An antibody Fv against Cas2

An arginine on one of the target's helices lay among the heavy-chain loops of the starting antibody, with acidic residues and small hydrophobic side chains close by. The target was the CRISPR-associated endoribonuclease Cas2 from the PVC group. All structures and binding outcomes here were predicted by computation, and none was measured.

Target sequence: MRRCYLVCYDIRDPKRLRRVHKVLKGYGEAWQLSVFFCVLQDIDRVRLQSELEEQMNLSEDQAVILDLGASEQEARKAATVIGHSLPEQYGGVVVV

Starting Fv: VH: QVQLVQSGAEVKKPGSSVKVSCKASGGSFSRSPISWVRQAPGQGLEWMGSIFPSYDLENYAQKFQGRVTITADESTSTAYMELSSLRSEDTAVYYCARVTLGTLGHWGQGTLVTVSS VL: DIQMTQSPSSVSASVGDRVTITCRASQGIGNRLNWYQQKPGKAPKLLIYAAVMLQSGVPSRFSGSGSGTDFTLTISSLQPEDFATYYCQQGFSGYTFGQGTKVEIK

Predicted starting complex, target first:
Amino acid sequence: MRRCYLVCYDIRDPKRLRRVHKVLKGYGEAWQLSVFFCVLQDIDRVRLQSELEEQMNLSEDQAVILDLGASEQEARKAATVIGHSLPEQYGGVVVV
Amino acid sequence: QVQLVQSGAEVKKPGSSVKVSCKASGGSFSRSPISWVRQAPGQGLEWMGSIFPSYDLENYAQKFQGRVTITADESTSTAYMELSSLRSEDTAVYYCARVTLGTLGHWGQGTLVTVSS
Amino acid sequence: DIQMTQSPSSVSASVGDRVTITCRASQGIGNRLNWYQQKPGKAPKLLIYAAVMLQSGVPSRFSGSGSGTDFTLTISSLQPEDFATYYCQQGFSGYTFGQGTKVEIK
Repeated sequence: MRRCYLVCYDIRDPKRLRRVHKVLKGYGEAWQLSVFFCVLQDIDRVRLQSELEEQMNLSEDQAVILDLGASEQEARKAATVIGHSLPEQYGGVVVV
Repeated sequence: QVQLVQSGAEVKKPGSSVKVSCKASGGSFSRSPISWVRQAPGQGLEWMGSIFPSYDLENYAQKFQGRVTITADESTSTAYMELSSLRSEDTAVYYCARVTLGTLGHWGQGTLVTVSS
Repeated sequence: DIQMTQSPSSVSASVGDRVTITCRASQGIGNRLNWYQQKPGKAPKLLIYAAVMLQSGVPSRFSGSGSGTDFTLTISSLQPEDFATYYCQQGFSGYTFGQGTKVEIK
């Protein structure tokens, strides 16, 4: 089953930051520089966490994975956006 | 460095089963999924299923559900794919691959399975 | 399962040509689209991940574009080593592949 996740991270070292960002690029879309929206099957969700742990210094760095449920439409609707709009989502309507 | 080494070629009769092995070395076996992909002669790539060894998580392509079983043995760092009720159209090269960056990034050398009477 | 349809099935081209291959998913897959190159007798090699990200060690003449259901792989100036079969693969639900596109020398 697929579920939606918001992944936020705070990485203290520039090299580790670049590696963590690269991992997230394989699994989701960037909403902000260190905030990703991911729609993942269980096997990919577990793999994502494992890959993040491989790149992080667990005593200095932090990543938060928030489960937003099974509906992509409802997960996206839960976000209030201030400033420029989030990236366009396929199958959704963008109001400018 | 990660290497995936598969078992040797096999010749099987219709109706039998085949079990192909994929041994990982030089990396953490239990912390990444192993996927199985086959390719019939002159044909495209066909994903069969995946396993995440340490989490008992499995995912199968609908076409193969009921015929394929994917397993892993962490003590030997080996994944297995067993395909039952073989037919001539199951003649293919069978690959194992590791998941990284949301992709199939590291592949085994392939195992030819020939199904003939 | 998500069906992936590639077009064209084959391309006959010369060194220096621009080659474009398209891939369509049967439903939205976000950016979870990968491109692989395969030469005869070899395992596939990853070229592009997340629709647009160039894998390390892959020449910059390869590029990807698209999101959702429609994706494109472009080779800007075809080289002799680029004659191969190319596959798209979605990672959104399972890991299904397109049927492949063979790029042949003209």

Numbering runs sequentially along each chain. Antibody residues are marked VH or VL, and each mutant was built on, and compared with, the current lead, initially the starting Fv.

1. VH S28T and VH S32R were made together in CDR-H1, where S28 had no steady contact and S32 rested against that arginine, target R47. The predicted effect was strongly negative. No reliable pose emerged. A second arginine beside R47 could bring crowding and repulsion, though this pair could not assign the blame.

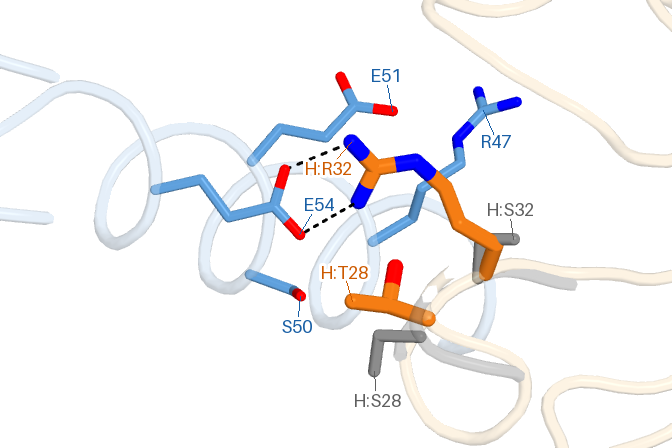
VH S28T and S32R near target R47, S50, E51 and E54, with old side chains in gray, new ones in orange and target residues in blue. Each close-up shows one of several predicted models, with close polar atoms joined by dashes; the text follows the consensus of the predictions, so the two can differ.

2. VH S32R was paired with VH T100S in CDR-H3. The serine had touched target R47, and the threonine had hydrogen-bonded to target E51. This mutant was predicted to weaken binding severely, and it could not be placed with confidence. Serine keeps threonine's hydroxyl, so suspicion fell more on the arginine shared with the previous mutant.

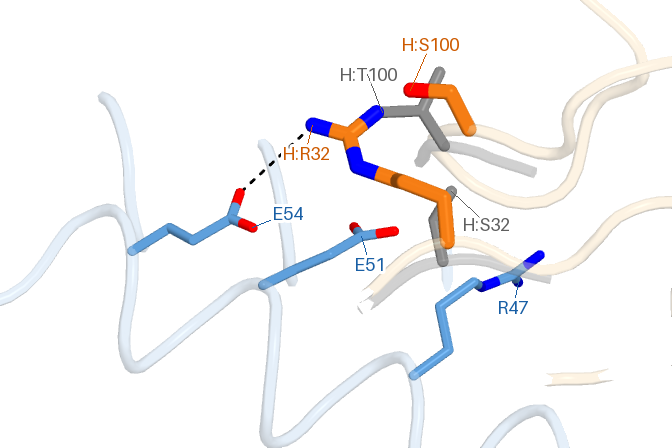
VH S32R and T100S with target R47, E51 and E54.

3. VH R31Y replaced a CDR-H1 arginine that formed a salt bridge with target E53 and, through its backbone, a hydrogen bond to target R47. The edit was expected to reduce affinity sharply. The model gave no dependable pose, but tyrosine cannot supply a positive charge, which plausibly mattered on this acidic stretch of helix.

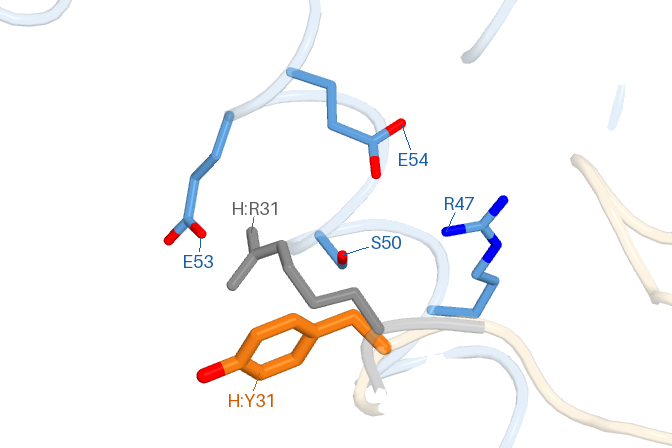
VH R31Y, laid onto the earlier pose, with target R47, S50, E53 and E54.

4. VH R31Y was combined with VH P33H, changing both the partner of target E53 and a proline lying against target I43 and R47. Binding was predicted to be greatly impaired, and the pose was uncertain. Since R31Y had done as much alone, little could be learned about the histidine.

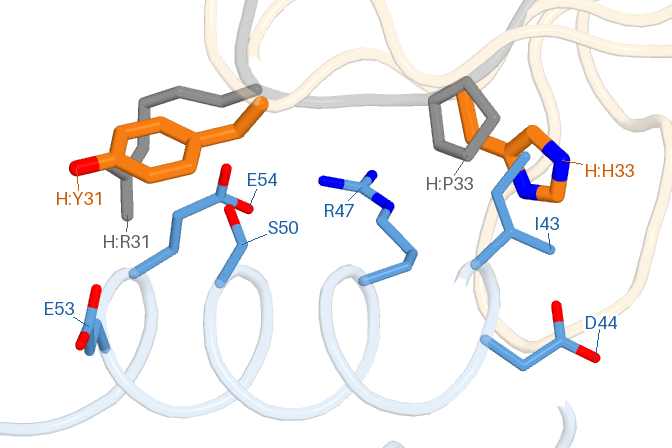
VH R31Y and P33H, laid onto the earlier pose, with target I43, D44, R47 and E53.

5. VH L101F and VL Y95S altered both CDR3 loops. The leucine had packed against target K22 and V23, its backbone bonding to target E51, while the tyrosine had hydrogen-bonded to target D44. The pair was predicted to weaken binding markedly and yielded no trustworthy complex. Phenylalanine may have been too bulky, or serine too short to reach D44.

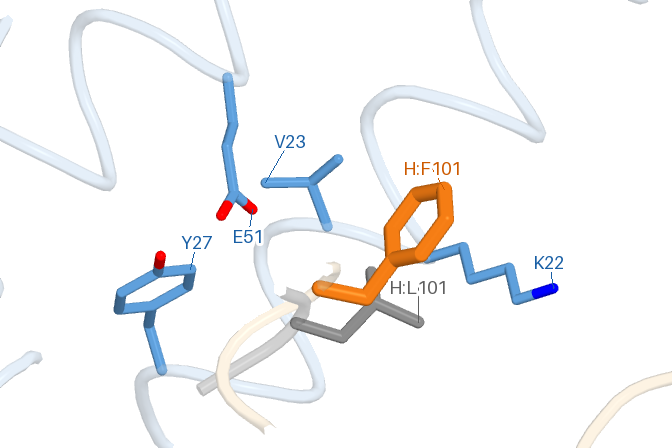
VH L101F with target K22, V23, Y27 and E51.

6. VH G102L added a side chain to a CDR-H3 glycine whose backbone hydrogen-bonded to target Y27. A large reduction in affinity was expected. The leucine lay against target Y27 and D44, but the backbone bond vanished. Although VL R32 gained a bond to the backbone of target V39, VH T100 lost target E51, VH L101 left target K22, and VL N31 released target G28. The added bulk probably displaced a closely fitted loop.

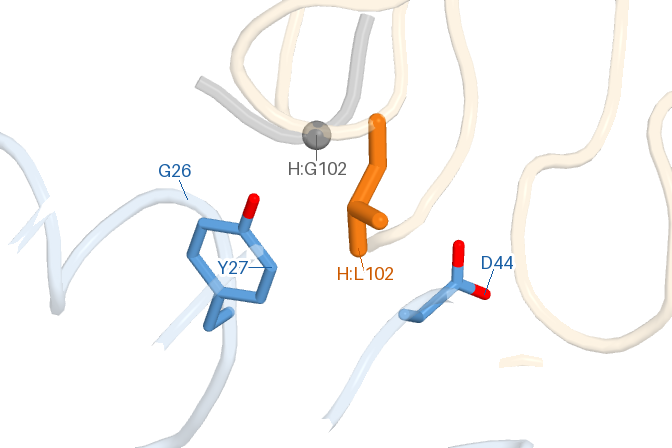
VH G102L with target G26, Y27 and D44.

7. VH T100R exchanged the threonine bonded to target E51 for a long, basic residue. The predicted effect was heavily negative, with no convincing pose. Pairing with the glutamate might seem attractive, but an arginine could have been too large here, and it added positive charge where VH R98 already stood close to target R47.

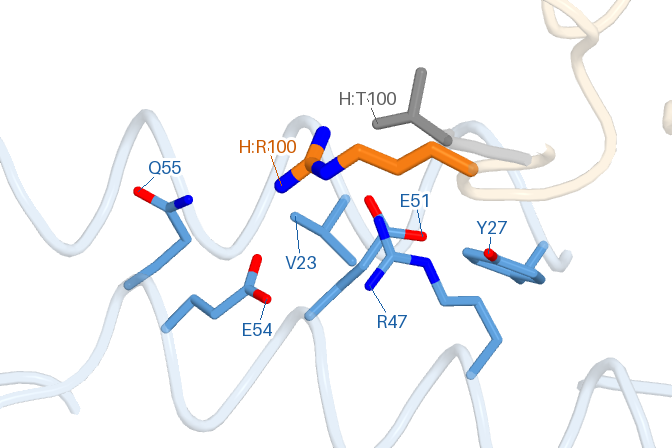
VH T100R, laid onto the earlier pose, with target Y27, R47, E51 and E54.

8. VL F92Y put a hydroxyl on the CDR-L3 ring that leaned on target R2 and V39. This was predicted to improve binding, and the mutant became the current lead. The tyrosine preserved both contacts and added a hydrogen bond to target E72, apparently reaching a polar partner without sacrificing the aromatic fit.

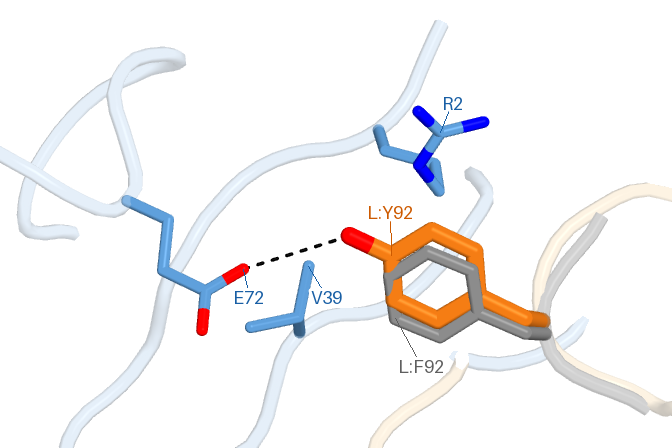
VL F92Y with target R2, V39 and E72.

9. VH S32R was made alone, removing the serine next to target R47. It was predicted to impair binding badly, and no credible pose was found. The arginine was therefore sufficient for a large predicted loss, presumably through its size, its charge or both.

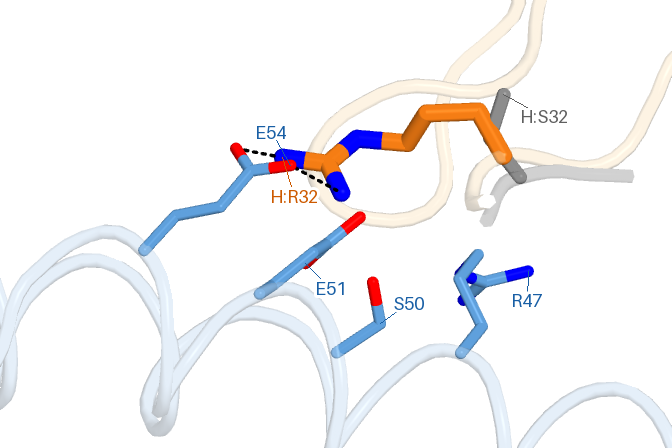
VH S32R with target R47, S50, E51 and E54.

10. VH P33Y came with VL G94N. The proline had contacted target I43 and R47, and the CDR-L3 glycine had made a backbone hydrogen bond to target Q41. Together they were expected to reduce affinity greatly, and the placement was unreliable. Tyrosine might have overfilled the space, or asparagine strained the loop, but neither was tested separately.

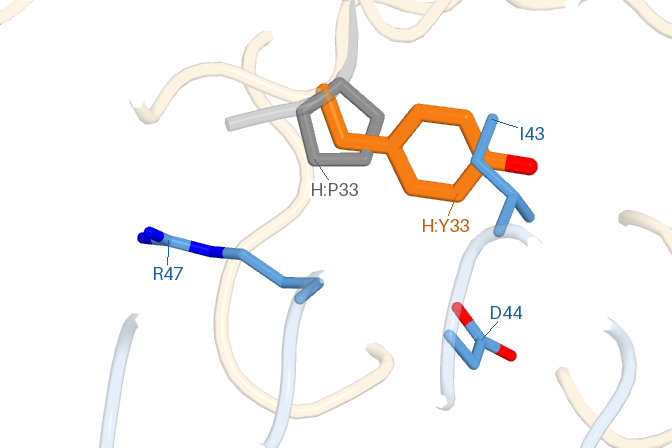
VH P33Y, laid onto the earlier pose, with target I43, D44 and R47.

11. VH S32I and VH Y55F changed the serine beside target R47 and a CDR-H2 tyrosine resting on target V46. The predicted effect was negative. The pose shifted, leaving the isoleucine without a steady contact, while the phenylalanine touched target V46 and S50. New bonds from VH N59 to target D42 and VH T100 to R47 came with the loss of VH R31's bonds to R47 and target E53. Extra bulk at VH position 32 may have pushed CDR-H1 away, though Y55F could have contributed.

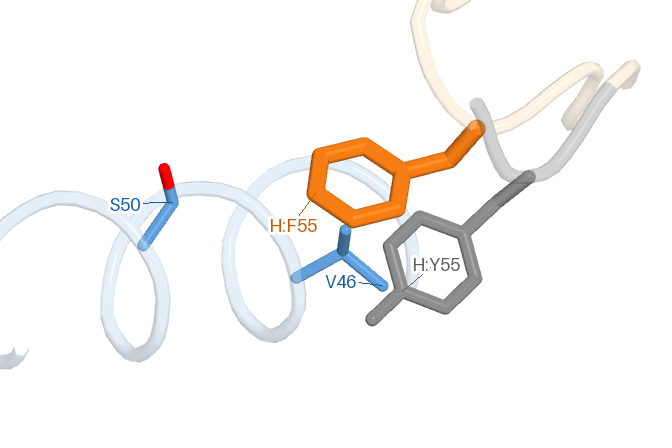
VH Y55F with target V46 and S50.

12. VH R31Y was tried in the current lead, where the arginine touched target S50 as well as bonding to target R47 and E53. Again, binding was predicted to weaken substantially. This time a pose was available, in which tyrosine kept only the backbone bond to R47. That supported the inference that arginine's side chain, with its salt bridge, was what mattered.

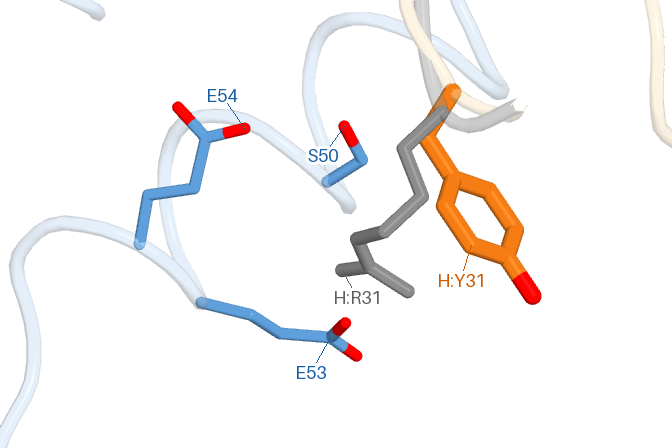
VH R31Y with target S50, E53 and E54.

13. VH S28T was joined by VH L101G. The serine had no steady partner, whereas the leucine had touched target K22 and V23 and bonded through its backbone to target E51. The pair was expected to enhance affinity and became the current lead. The threonine stayed unengaged, the new glycine's backbone bonded to target Y27, and VL R32 reached the backbone of target V39. Meanwhile, VH V99, T100 and G102 lost hydrogen bonds, so the contacts did not readily explain the gain. Glycine may have let CDR-H3 settle more comfortably, but its effect was not isolated.

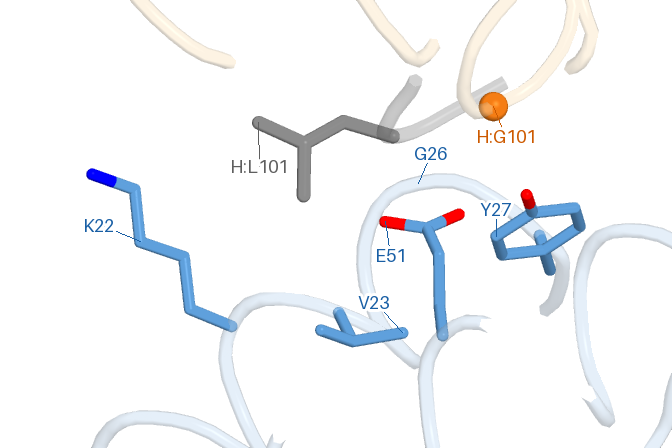
VH L101G with target K22, V23, Y27 and E51.

14. VH P33H and VL M53N replaced the proline against target I43 and R47 and a CDR-L2 methionine against target K25. They were predicted to strengthen binding, and both were carried into the current lead. Histidine retained the proline's contacts and added a hydrogen bond to target D44, while asparagine still touched K25. VH L57 gained contact with I43, and VH R31 rearranged around target S50, giving up a salt bridge to target E54. The D44 bond offered a plausible explanation, although the credit belonged to the pair.

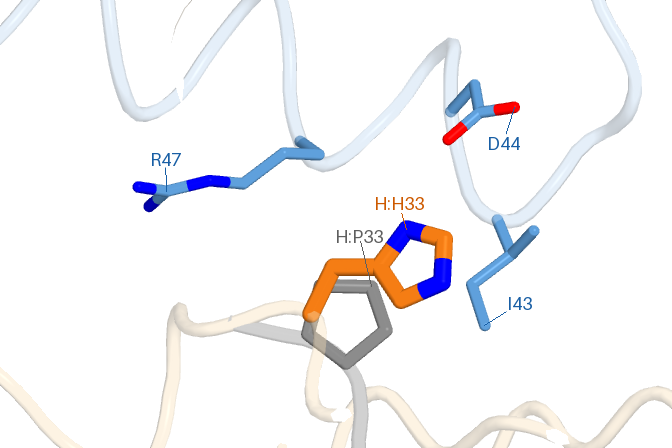
VH P33H with target I43, D44 and R47.

15. VH G102L was made in the current lead, whose glycine bonded through its backbone to target Y27. The predicted effect was strongly negative. Leucine packed against target Y27, L40 and D44, but the backbone bond was lost, as were VH R31's backbone bonds to target R47 and S50. In both backgrounds, then, the larger residue seemed to disturb the surrounding hydrogen bonds.

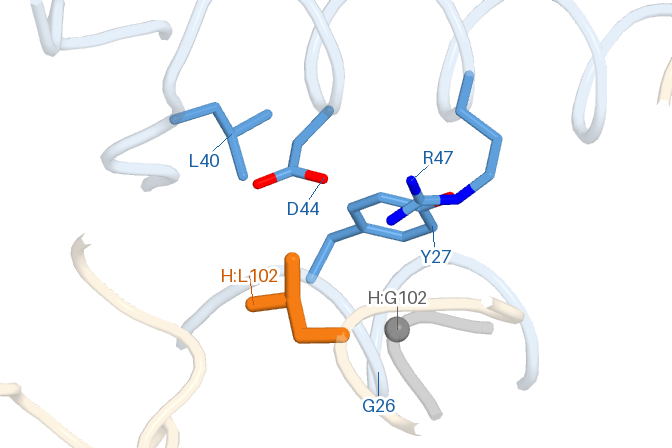
VH G102L with target G26, Y27, L40, D44 and R47.

The best design was mutant 14, carrying VH S28T, P33H and L101G with VL M53N and F92Y. It had a confidently modelled interface and was predicted to bind far better than the starting Fv. The bond from VL Y92 to target E72 did not persist in this model, leaving that explanation tentative.

Final Fv: VH: QVQLVQSGAEVKKPGSSVKVSCKASGGTFSRSHISWVRQAPGQGLEWMGSIFPSYDLENYAQKFQGRVTITADESTSTAYMELSSLRSEDTAVYYCARVTGGTLGHWGQGTLVTVSS VL: DIQMTQSPSSVSASVGDRVTITCRASQGIGNRLNWYQQKPGKAPKLLIYAAVNLQSGVPSRFSGSGSGTDFTLTISSLQPEDFATYYCQQGYSGYTFGQGTKVEIK

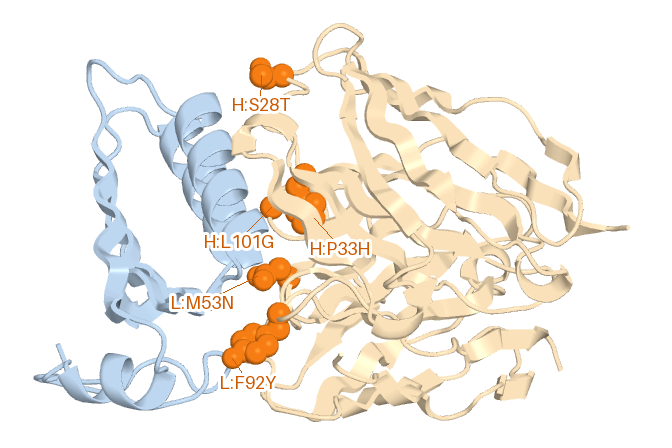
The final complex, with the target in pale blue, the Fv in pale orange and side chains that differ from the start as orange spheres.

The predictions favored a binder that surrounded target R47 with hydrogen bonds, from the backbones of VH R31 and V99 and from VH T100. They favored arginine at VH 31 to pair with target E53, a small serine at VH 32, and glycine at VH 102 against target Y27. Target D44 was met by the polar rings of VH H33 and VL Y95, and target R2 and V39 by VL Y92, where tyrosine was preferred to phenylalanine. VH F52, Y55 and L57 covered the hydrophobic patch at target I43 and V46, though none was varied alone. Histidine at VH 33, glycine at VH 101, threonine at VH 28 and asparagine at VL 53 were favored only within pairs of edits. The changes to avoid, by these predictions, were arginine at VH 32 or 100 near target R47, tyrosine in place of VH R31, and leucine's bulk at VH 102.